User: The target is an endonuclease from the Terrabacteria group.

Target sequence: MLPYNKANVLLARQLRAQATPWERRLWRHFLQSHHVRWQRQKPILDYIVDFYCDKAKLIVELDGGGHYTKEQRVADERRTRDLQRLGLTVLRYANSDVDVHFEAVCASIEAEVKRRLGRSN

Starting nanobody: EVQLLESGGGEVQPGGSLRLSCAASGFTSDDRWMSWYRQAPGKQREWVSVIFGNGAIAYAESVKGRFTISRDNAKNTLYLQMSSLRAEDTAVYYCAKGVSRGGIPVTYWGQGTLVTVKP

Here is the predicted structure of the unmutated complex.
């Protein structure tokens, strides 16, 4: 069982209700009906991750576009390292990737799930 | 100056193989993705394959199992290994690279390389 900050459970519920258009598109058109189970806005450590697949130990996050500053990159790297120490992999896409390459984003997530499940065998 | 230079196109027989290369130069921003597209005569440009900055790879269904995308970061070069080529693979193949400039996505395109699969 993954450690998480219990105080984030209510915030995670609020975030699910306020999903961005890109998160909503990825969920409704791909992840919700995917053959493995995904959870939205999953609390892990002090973070709330956009999408989590427990079977593949895989996190998918959509970057809201905003900050490409040095500080933002350092924070993203720290977040990724913390999650990696739990054995989790983070695939981060930009919202523009969803806009421009939606089918490719879905296909690459599927391929990564398949690869990780195949390795577990 | 930002450049994408494709090479490796040519004429092949059905069932043949080709390896396309795309040398990237002049880029100073973080990469979002590199991709291959193609455009057959009289058709719209279509996506073939992508490698994202996060390492994830995907293929269009029409080429899955026959084409392999790869990247050599030391050489800043994207490859497309094409095998089991068919007449319908005849097209101009374009390299494309997505970057972020100040938070704004920008796509760069190469000039294209022609692949002809002869009957």
């Amino acid at each position: 069982m993954l450690p998480y900050n219990k105080a984030n459970v209510l915030l995670a519920r609020q975030l699910r209700a306020q999903a961005t258009p890109w998160e909503r598109r990825l969920w409704r058109h791909f992840l919700q009906s995917h053959h493995v189970r995904w959870q939205r806005q999953k609390p892990i450590l002090d973070y709330i991750v956009d999408f989590y697949c427990d079977k593949a130990k895989l996190i998918v996050e959509l970057d809201g576009g905003g900050h490409y500053t040095k500080e933002q990159r350092v924070a993203d790297e720290r977040r990724t390292r913390d999650l990696q120490r739990l054995g989790l992999t983070v695939l981060r896409y930009a919202n523009s990737d969803v806009d421009v390459h939606f089918e490719a984003v879905c296909a690459s997530i599927e391929a990564e799930v398949k690869r990780r499940l195949g390795r577990s065998n | 100056e930002v450049q994408l230079l494709e090479s490796g196109g040519g004429e092949v027989q059905p069932g043949g193989s080709l390896r396309l290369s795309c040398a990237a130069s002049g880029f100073t921003s973080d990469d979002r993705w590199m991709s291959w597209y193609r455009q057959a005569p009289g058709k719209q440009r279509e996506w073939v394959s992508v490698i994202f900055g996060n390492g994830a790879i995907a293929y269009a269904e029409s080429v899955k199992g026959r084409f392999t995308i790869s990247r050599d970061n030391a050489k800043n070069t994207l490859y497309l290994q094409m095998s089991s080529l068919r007449a319908e693979d005849t097209a101009v193949y374009y390299c494309a690279k997505g970057v972020s400039r100040g938070g704004i996505p920008v796509t760069y395109w190469g000039q294209g390389t022609l692949v002809t699969v002869k009957p």

Every structure and binding effect discussed here is computed, not measured.

The first step is p.Val50Asn in CDR2, numbering each chain sequentially. The starting nanobody has no reliable pose, so Val50's contacts are unknown. What happens?

Model: The change is predicted to be helpful, and this design becomes the parent for the next step. Asn50 hydrogen-bonds to target His101 and rests against both it and Ala104. A polar partner for that loop histidine may help settle the binder.

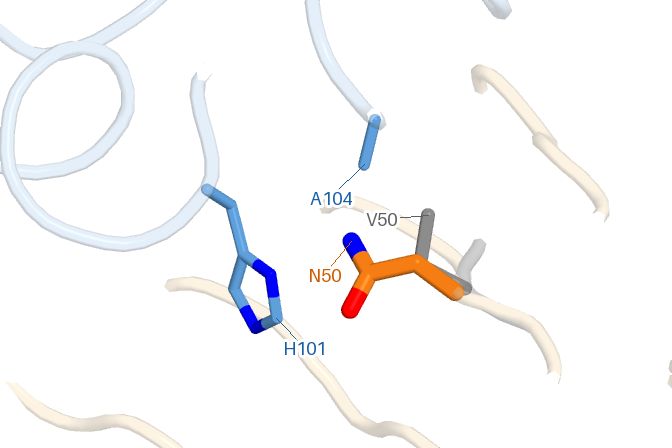
p.Val50Asn beside target His101 and Ala104, with the old side chain gray, the new one orange and target residues blue. Here and below, any dashes link polar atoms that lie close in one sampled model; the text goes by what most predictions agree on, which may be fewer bonds.

User: Binder Asn54, in CDR2, hydrogen-bonds to the backbone of target Arg92. What about p.Asn54Leu?

Model: It scores far below the parent, with no dependable pose. Leucine's side chain cannot hydrogen-bond to that target strand, which may explain the loss.

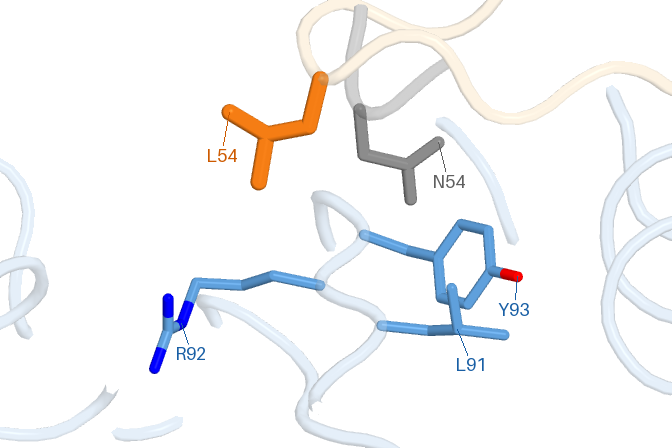
p.Asn54Leu near target Leu91, Arg92 and Tyr93.

User: In CDR1, Arg32 touches target Ala94 and forms a salt bridge with target Asp97. How does p.Arg32Asp fare?

Model: It is predicted to be very harmful, and the binder's placement becomes uncertain. In this parent, the charge reversal probably turns attraction to Asp97 into repulsion.

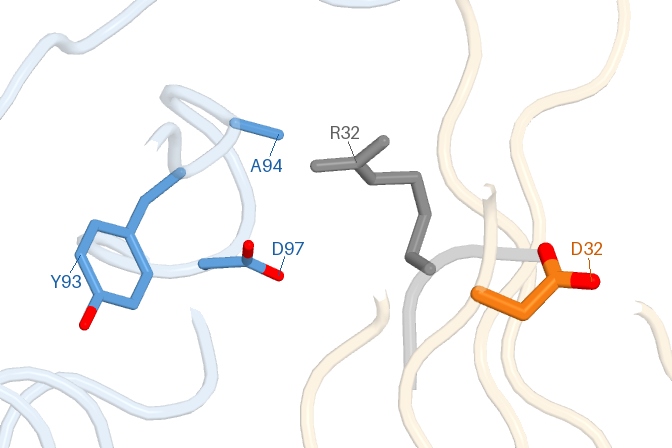
p.Arg32Asp near target Tyr93, Ala94 and Asp97.

User: And p.Ser29Phe, at a CDR1 serine with no lasting target contact?

Model: That scores far below the parent. No clear pose emerges, and the contacts do not explain why.

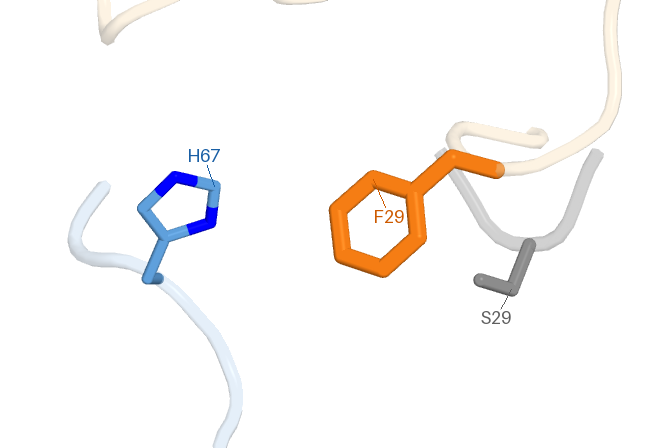
p.Ser29Phe laid onto the parent's pose near target His67.

User: Next is p.Trp33Thr + p.Asn54Met. Trp33, in CDR1, lies against target Val100 and His101, while binder Asn54 bonds to the backbone of target Arg92.

Model: The pair scores above the parent and is carried forward. The pose shifts: Thr33 hydrogen-bonds to target Asp97 and touches His101, while Met54 lies against target Asp63, Arg92, Tyr93 and Ala94. Binder Trp47 and Ala56 reach target Ala107 and Tyr93 respectively, and binder Ile57 gains a backbone hydrogen bond with target Ser108. Binder Arg32 loses its salt bridge, and binder Tyr37 lets go of target His101. A smaller residue at 33 may permit this new seating, though the step does not separate the two changes.

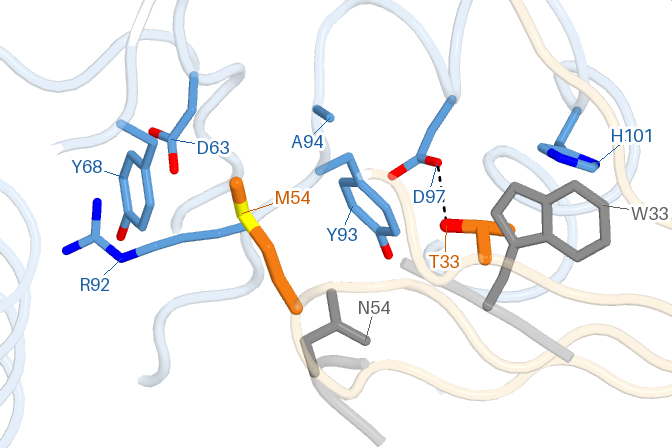
p.Trp33Thr + p.Asn54Met among target Asp63, Arg92, Tyr93, Asp97 and His101.

User: What if p.Thr33Trp alone restores the tryptophan, replacing the threonine that meets target Asp97 and His101?

Model: The reversal is predicted to be strongly harmful, leaving no reliable pose. Threonine therefore matters alongside Met54, probably because it fits and bonds to Asp97 where a bulky ring would crowd the interface.

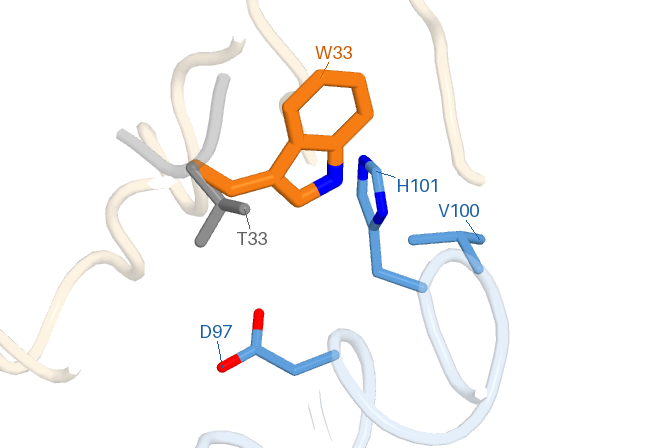
p.Thr33Trp beside target Asp97, Val100 and His101.

User: Pro105 in CDR3 rests on target Val100. What does p.Pro105Arg do?

Model: It scores below the parent. Arg105 touches target Asp99 and Val100, forming a salt bridge with Asp99 and a hydrogen bond to its backbone, but it also approaches target Arg25. That repulsion, or the loss of proline's rigidity, may outweigh the new bonds.

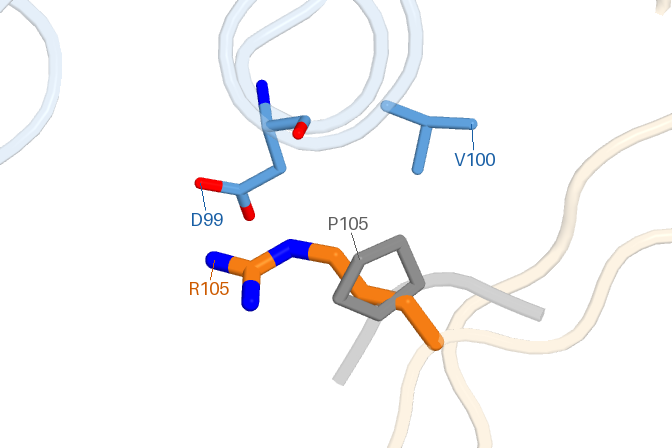
p.Pro105Arg beside target Asp99 and Val100.

User: Now p.Ser29Phe comes up on the current parent, where Ser29 still has no stable target contact.

Model: This time it is predicted to be helpful, and it stays. Phe29 makes no lasting contact either, but binder Asp31 now touches target Tyr68 and forms a salt bridge with target Arg73. The effect may be indirect, through the shape of CDR1, and it appears to depend on the surrounding design.

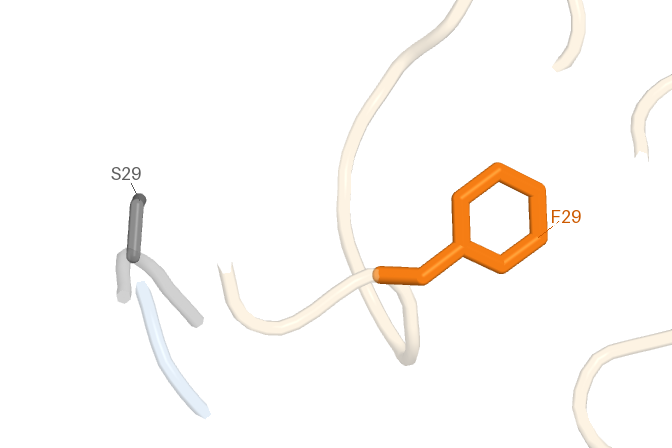
p.Ser29Phe with the old binder laid onto the new pose and no target residue near enough to draw.

User: How about p.Arg32Asp + p.Thr33Trp? Arg32 now only grazes target Gly66 and His67, while Thr33 meets target Asp97 and His101.

Model: Together they score far below the parent, without a settled pose. Tryptophan at 33 is already very harmful alone in an earlier prediction, so it could account for this without any effect from Asp32.

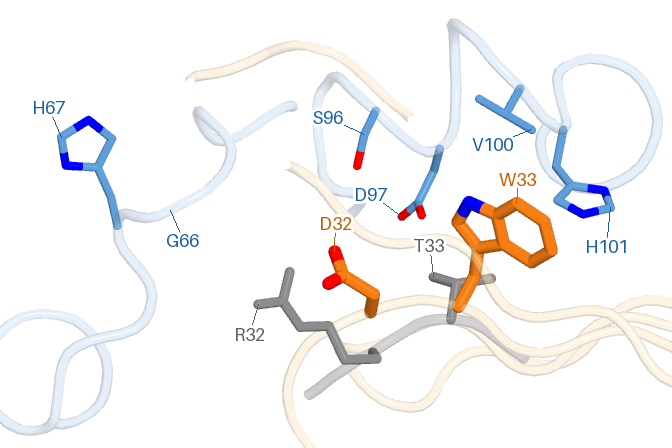
p.Arg32Asp + p.Thr33Trp near target Gly66, His67, Asp97 and His101.

User: Then comes p.Thr28Ser + p.Asn50Asp. Thr28 in CDR1 has no consistent target partner, and Asn50 bonds to target His101 and touches Ala104.

Model: The combination is predicted to be very harmful, and no trustworthy pose remains. Burying a charge at 50 may be costly, but a contribution from Ser28 cannot be excluded.

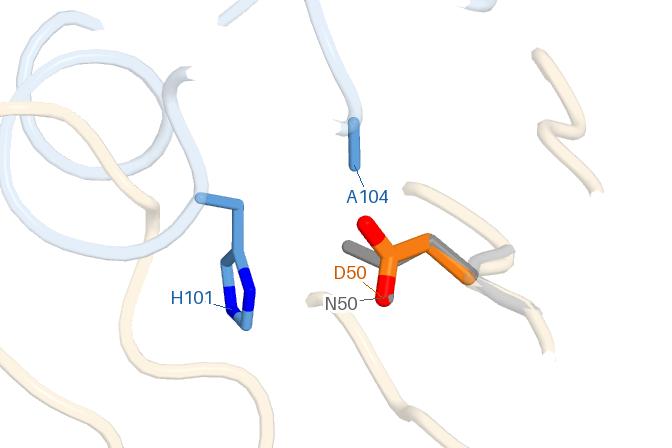
p.Asn50Asp laid onto the parent's pose beside target His101 and Ala104.

User: Consider p.Met54Asp + p.Gly98Thr + p.Ser100His. Met54 contacts target Asp63, Tyr68, Arg92, Tyr93 and Ala94. In CDR3, Gly98 brushes target Val100 and His101, while Ser100 touches target Ser96 and hydrogen-bonds to Asp99.

Model: This scores far below the parent and cannot be placed reliably. Asp54 might repel target Asp63, and the larger CDR3 residues might crowd the helix, but no single change can be blamed.

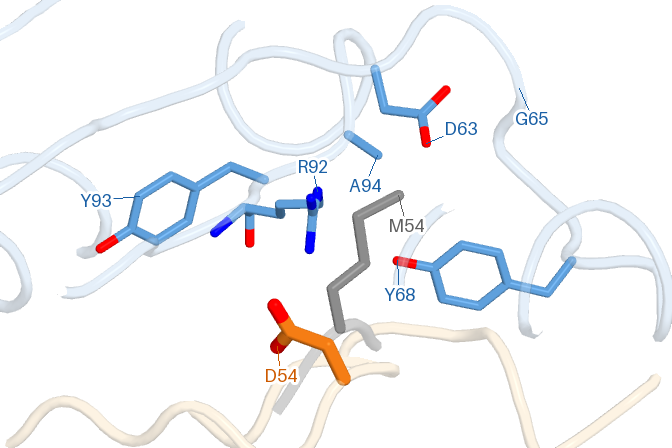
p.Met54Asp laid onto the parent's pose among target Asp63, Tyr68, Arg92, Tyr93 and Ala94.

User: What of p.Arg32Asp + p.Asn50Val + p.Met54Asn? Arg32 skims target Gly66 and His67, Asn50 meets target His101 and Ala104, and Met54 covers the patch around target Arg92.

Model: The trio is predicted to be helpful and becomes the parent. Asp32 has no steady partner, Val50 nestles against target His101 and Ala104, and Asn54 touches target Arg92 and bonds to its backbone. Binder Trp47 gains a hydrogen bond to target Glu103, and binder Phe52 reaches target His101. Binder Thr33 leaves that histidine, and binder Asp31 loses its contacts with target Tyr68 and Arg73.

The credit cannot be divided. Asp32 is probably tolerated now because Arg32's salt bridge is already gone, and position 50 seems able to manage with packing alone.

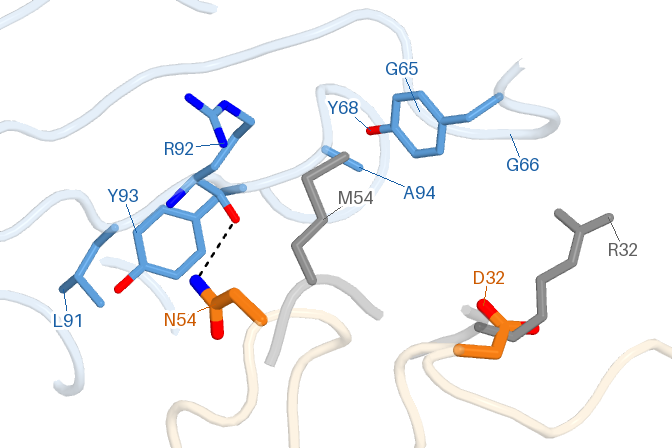
p.Arg32Asp + p.Met54Asn near target Gly66, Tyr68, Arg92, Tyr93 and Ala94.

User: The next step is p.Ser35Lys + p.Val50Ala + p.Phe52Tyr. Ser35 in CDR1 grazes target His101, and Val50 touches target His101 and Ala104. Phe52 in CDR2 sits among target Tyr93, Asp97, His101, Ala104, Val105 and Ser108.

Model: It scores far below the parent, with no convincing pose. Alanine may leave a gap, while lysine and the tyrosine hydroxyl may force polar groups into tight spaces. Their effects are not separated.

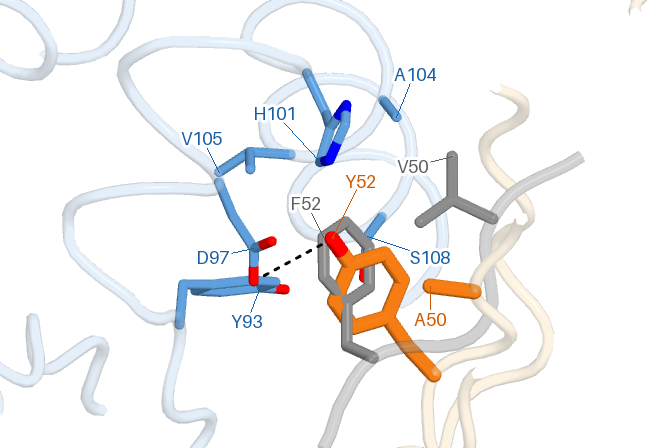
p.Val50Ala + p.Phe52Tyr among target Tyr93, Asp97, His101, Ala104, Val105 and Ser108.

User: And p.Asn54Ser + p.Tyr59Leu? Asn54 touches and bonds to target Arg92, while Tyr59, also in CDR2, has no persistent target contact.

Model: These score above the parent and are kept. Ser54 preserves the bond to the Arg92 backbone, and Leu59 has no steady contact. Binder Thr33 settles against target Asp97, and binder Ile57 makes a backbone hydrogen bond with target Ser108. Meanwhile, binder Phe52 loses target His101, and framework Lys64 nears the like-charged target Lys114. Serine may supply the same bond with less bulk, although Leu59 could also contribute.

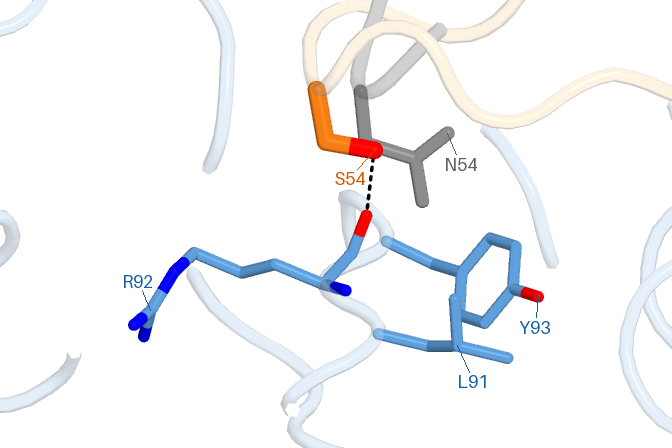
p.Asn54Ser beside target Leu91, Arg92 and Tyr93.

User: Ala58 in CDR2 lies against target Ala104 and Ser108. How does p.Ala58Ile do?

Model: It is predicted to be harmful. Ile58 adds target Ala107 to those contacts, and binder Phe52 reaches target Ser108, but the hydrogen bonds from binder Ser54 and Ile57 disappear. The branched side chain probably nudges CDR2 out of place, at a cost that separating the two lysines does not repay.

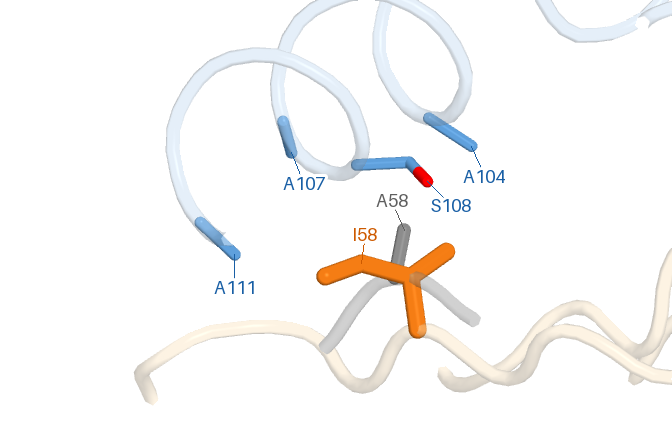
p.Ala58Ile against target Ala104, Ala107, Ser108 and Ala111.

User: What about p.Phe52Met + p.Gly98Leu? Phe52 contacts target Tyr93, Asp97, Ala104 and Val105, and Gly98 just reaches target Val100.

Model: The pair scores far below the parent, and its pose is unresolved. Flexible methionine may replace the flat ring poorly, or leucine may not fit where glycine sits.

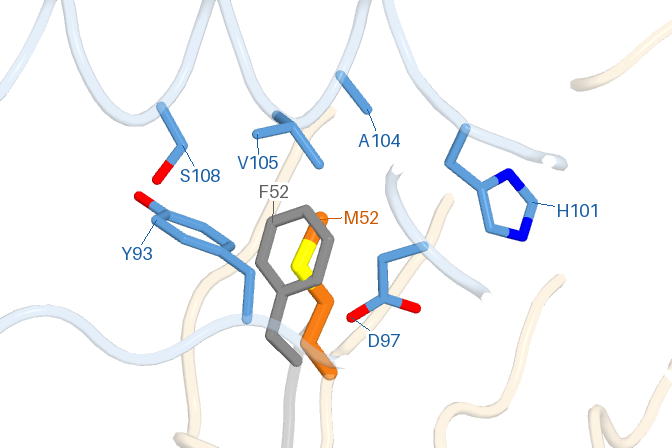
p.Phe52Met among target Tyr93, Asp97, Ala104 and Val105.

User: Val99 in CDR3 makes only glancing contact with target Val100. What follows from p.Val99Gly?

Model: The change is predicted to be very harmful. Gly99 still grazes that valine, but binder Ser100 loses its contact with target Ser96 and its hydrogen bond to target Asp99. Binder Pro105 now touches Asp99, and the two lysines move apart. Val99 probably supports the loop shape that positions its neighbor.

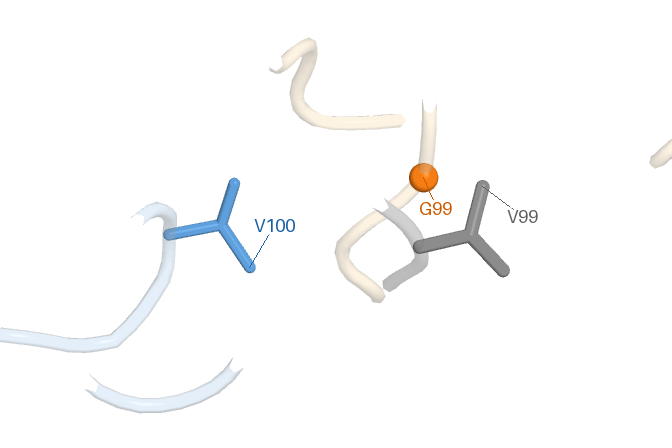
p.Val99Gly near target Val100.

User: Take p.Thr33Leu + p.Val50His + p.Ala58Thr. Thr33 bonds to target Asp97, Val50 touches target His101 and Ala104, and Ala58 touches target Ala104 and Ser108.

Model: That design scores far below the parent and lacks a credible pose. Leucine cannot keep threonine's hydrogen bond, and all three side chains grow, so crowding is also plausible.

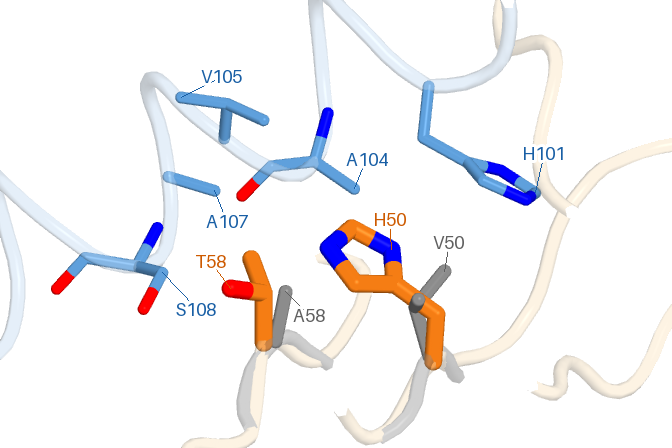
p.Val50His + p.Ala58Thr laid onto the parent's pose near target His101, Ala104 and Ser108.

User: How does p.Ser35His + p.Val50Phe + p.Ser100Leu fare? Ser35 brushes target His101, Val50 rests on target His101 and Ala104, and Ser100 meets target Ser96 and Asp99.

Model: It is predicted to be strongly harmful, with no well-defined pose. Two new rings may overfill the space by His101, and leucine cannot make serine's bond to Asp99. Any of these could be responsible.

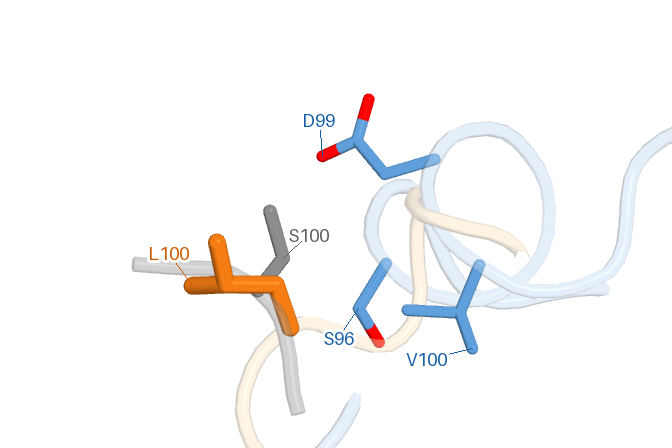
p.Ser100Leu laid onto the parent's pose beside target Ser96, Asp99 and Val100.

User: Which design is best overall?

Model: It is the one carrying p.Ser29Phe + p.Arg32Asp + p.Trp33Thr + p.Asn54Ser + p.Tyr59Leu. It scores far above the start, and its interface is predicted with confidence.

Final sequence: EVQLLESGGGEVQPGGSLRLSCAASGFTFDDDTMSWYRQAPGKQREWVSVIFGSGAIALAESVKGRFTISRDNAKNTLYLQMSSLRAEDTAVYYCAKGVSRGGIPVTYWGQGTLVTVKP

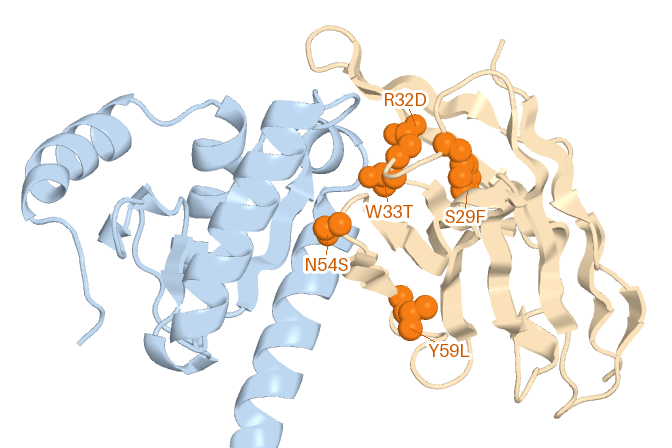
The whole final complex, with the target pale blue, the binder pale orange and side chains that differ from the start as orange spheres.

User: What does this target want from a binder?

Model: The predictions favor a compact, nonpolar center around target Ala104. Binder Phe52 also covers target Tyr93, Asp97 and Val105, binder Val50 meets target His101, and a small Ala58 fits beside target Ser108. Asparagine also serves at 50 in earlier parents.

Around that center, they favor hydrogen bonds from small polar side chains: binder Thr33 to target Asp97, serine or asparagine at 54 to the backbone of target Arg92, and binder Ser100 to target Asp99. Methionine offers a packing alternative at 54 when Thr33 is present. Framework Trp47 bonds to target Glu103, and binder Ile57 makes a backbone bond with target Ser108. In CDR3, Val99 and Pro105 are favored, probably in part for loop shape.

The predictions disfavor tryptophan at binder position 33, isoleucine at 58, glycine at 99 and arginine at 105. Bulk or charge at 35 and 50, larger residues at 98 and 100, and replacements for Phe52 also look risky, though that evidence comes only from combined changes. Extra contacts alone do not ensure better predicted binding, and changes at 29 and 32 need judging afresh once the pose shifts.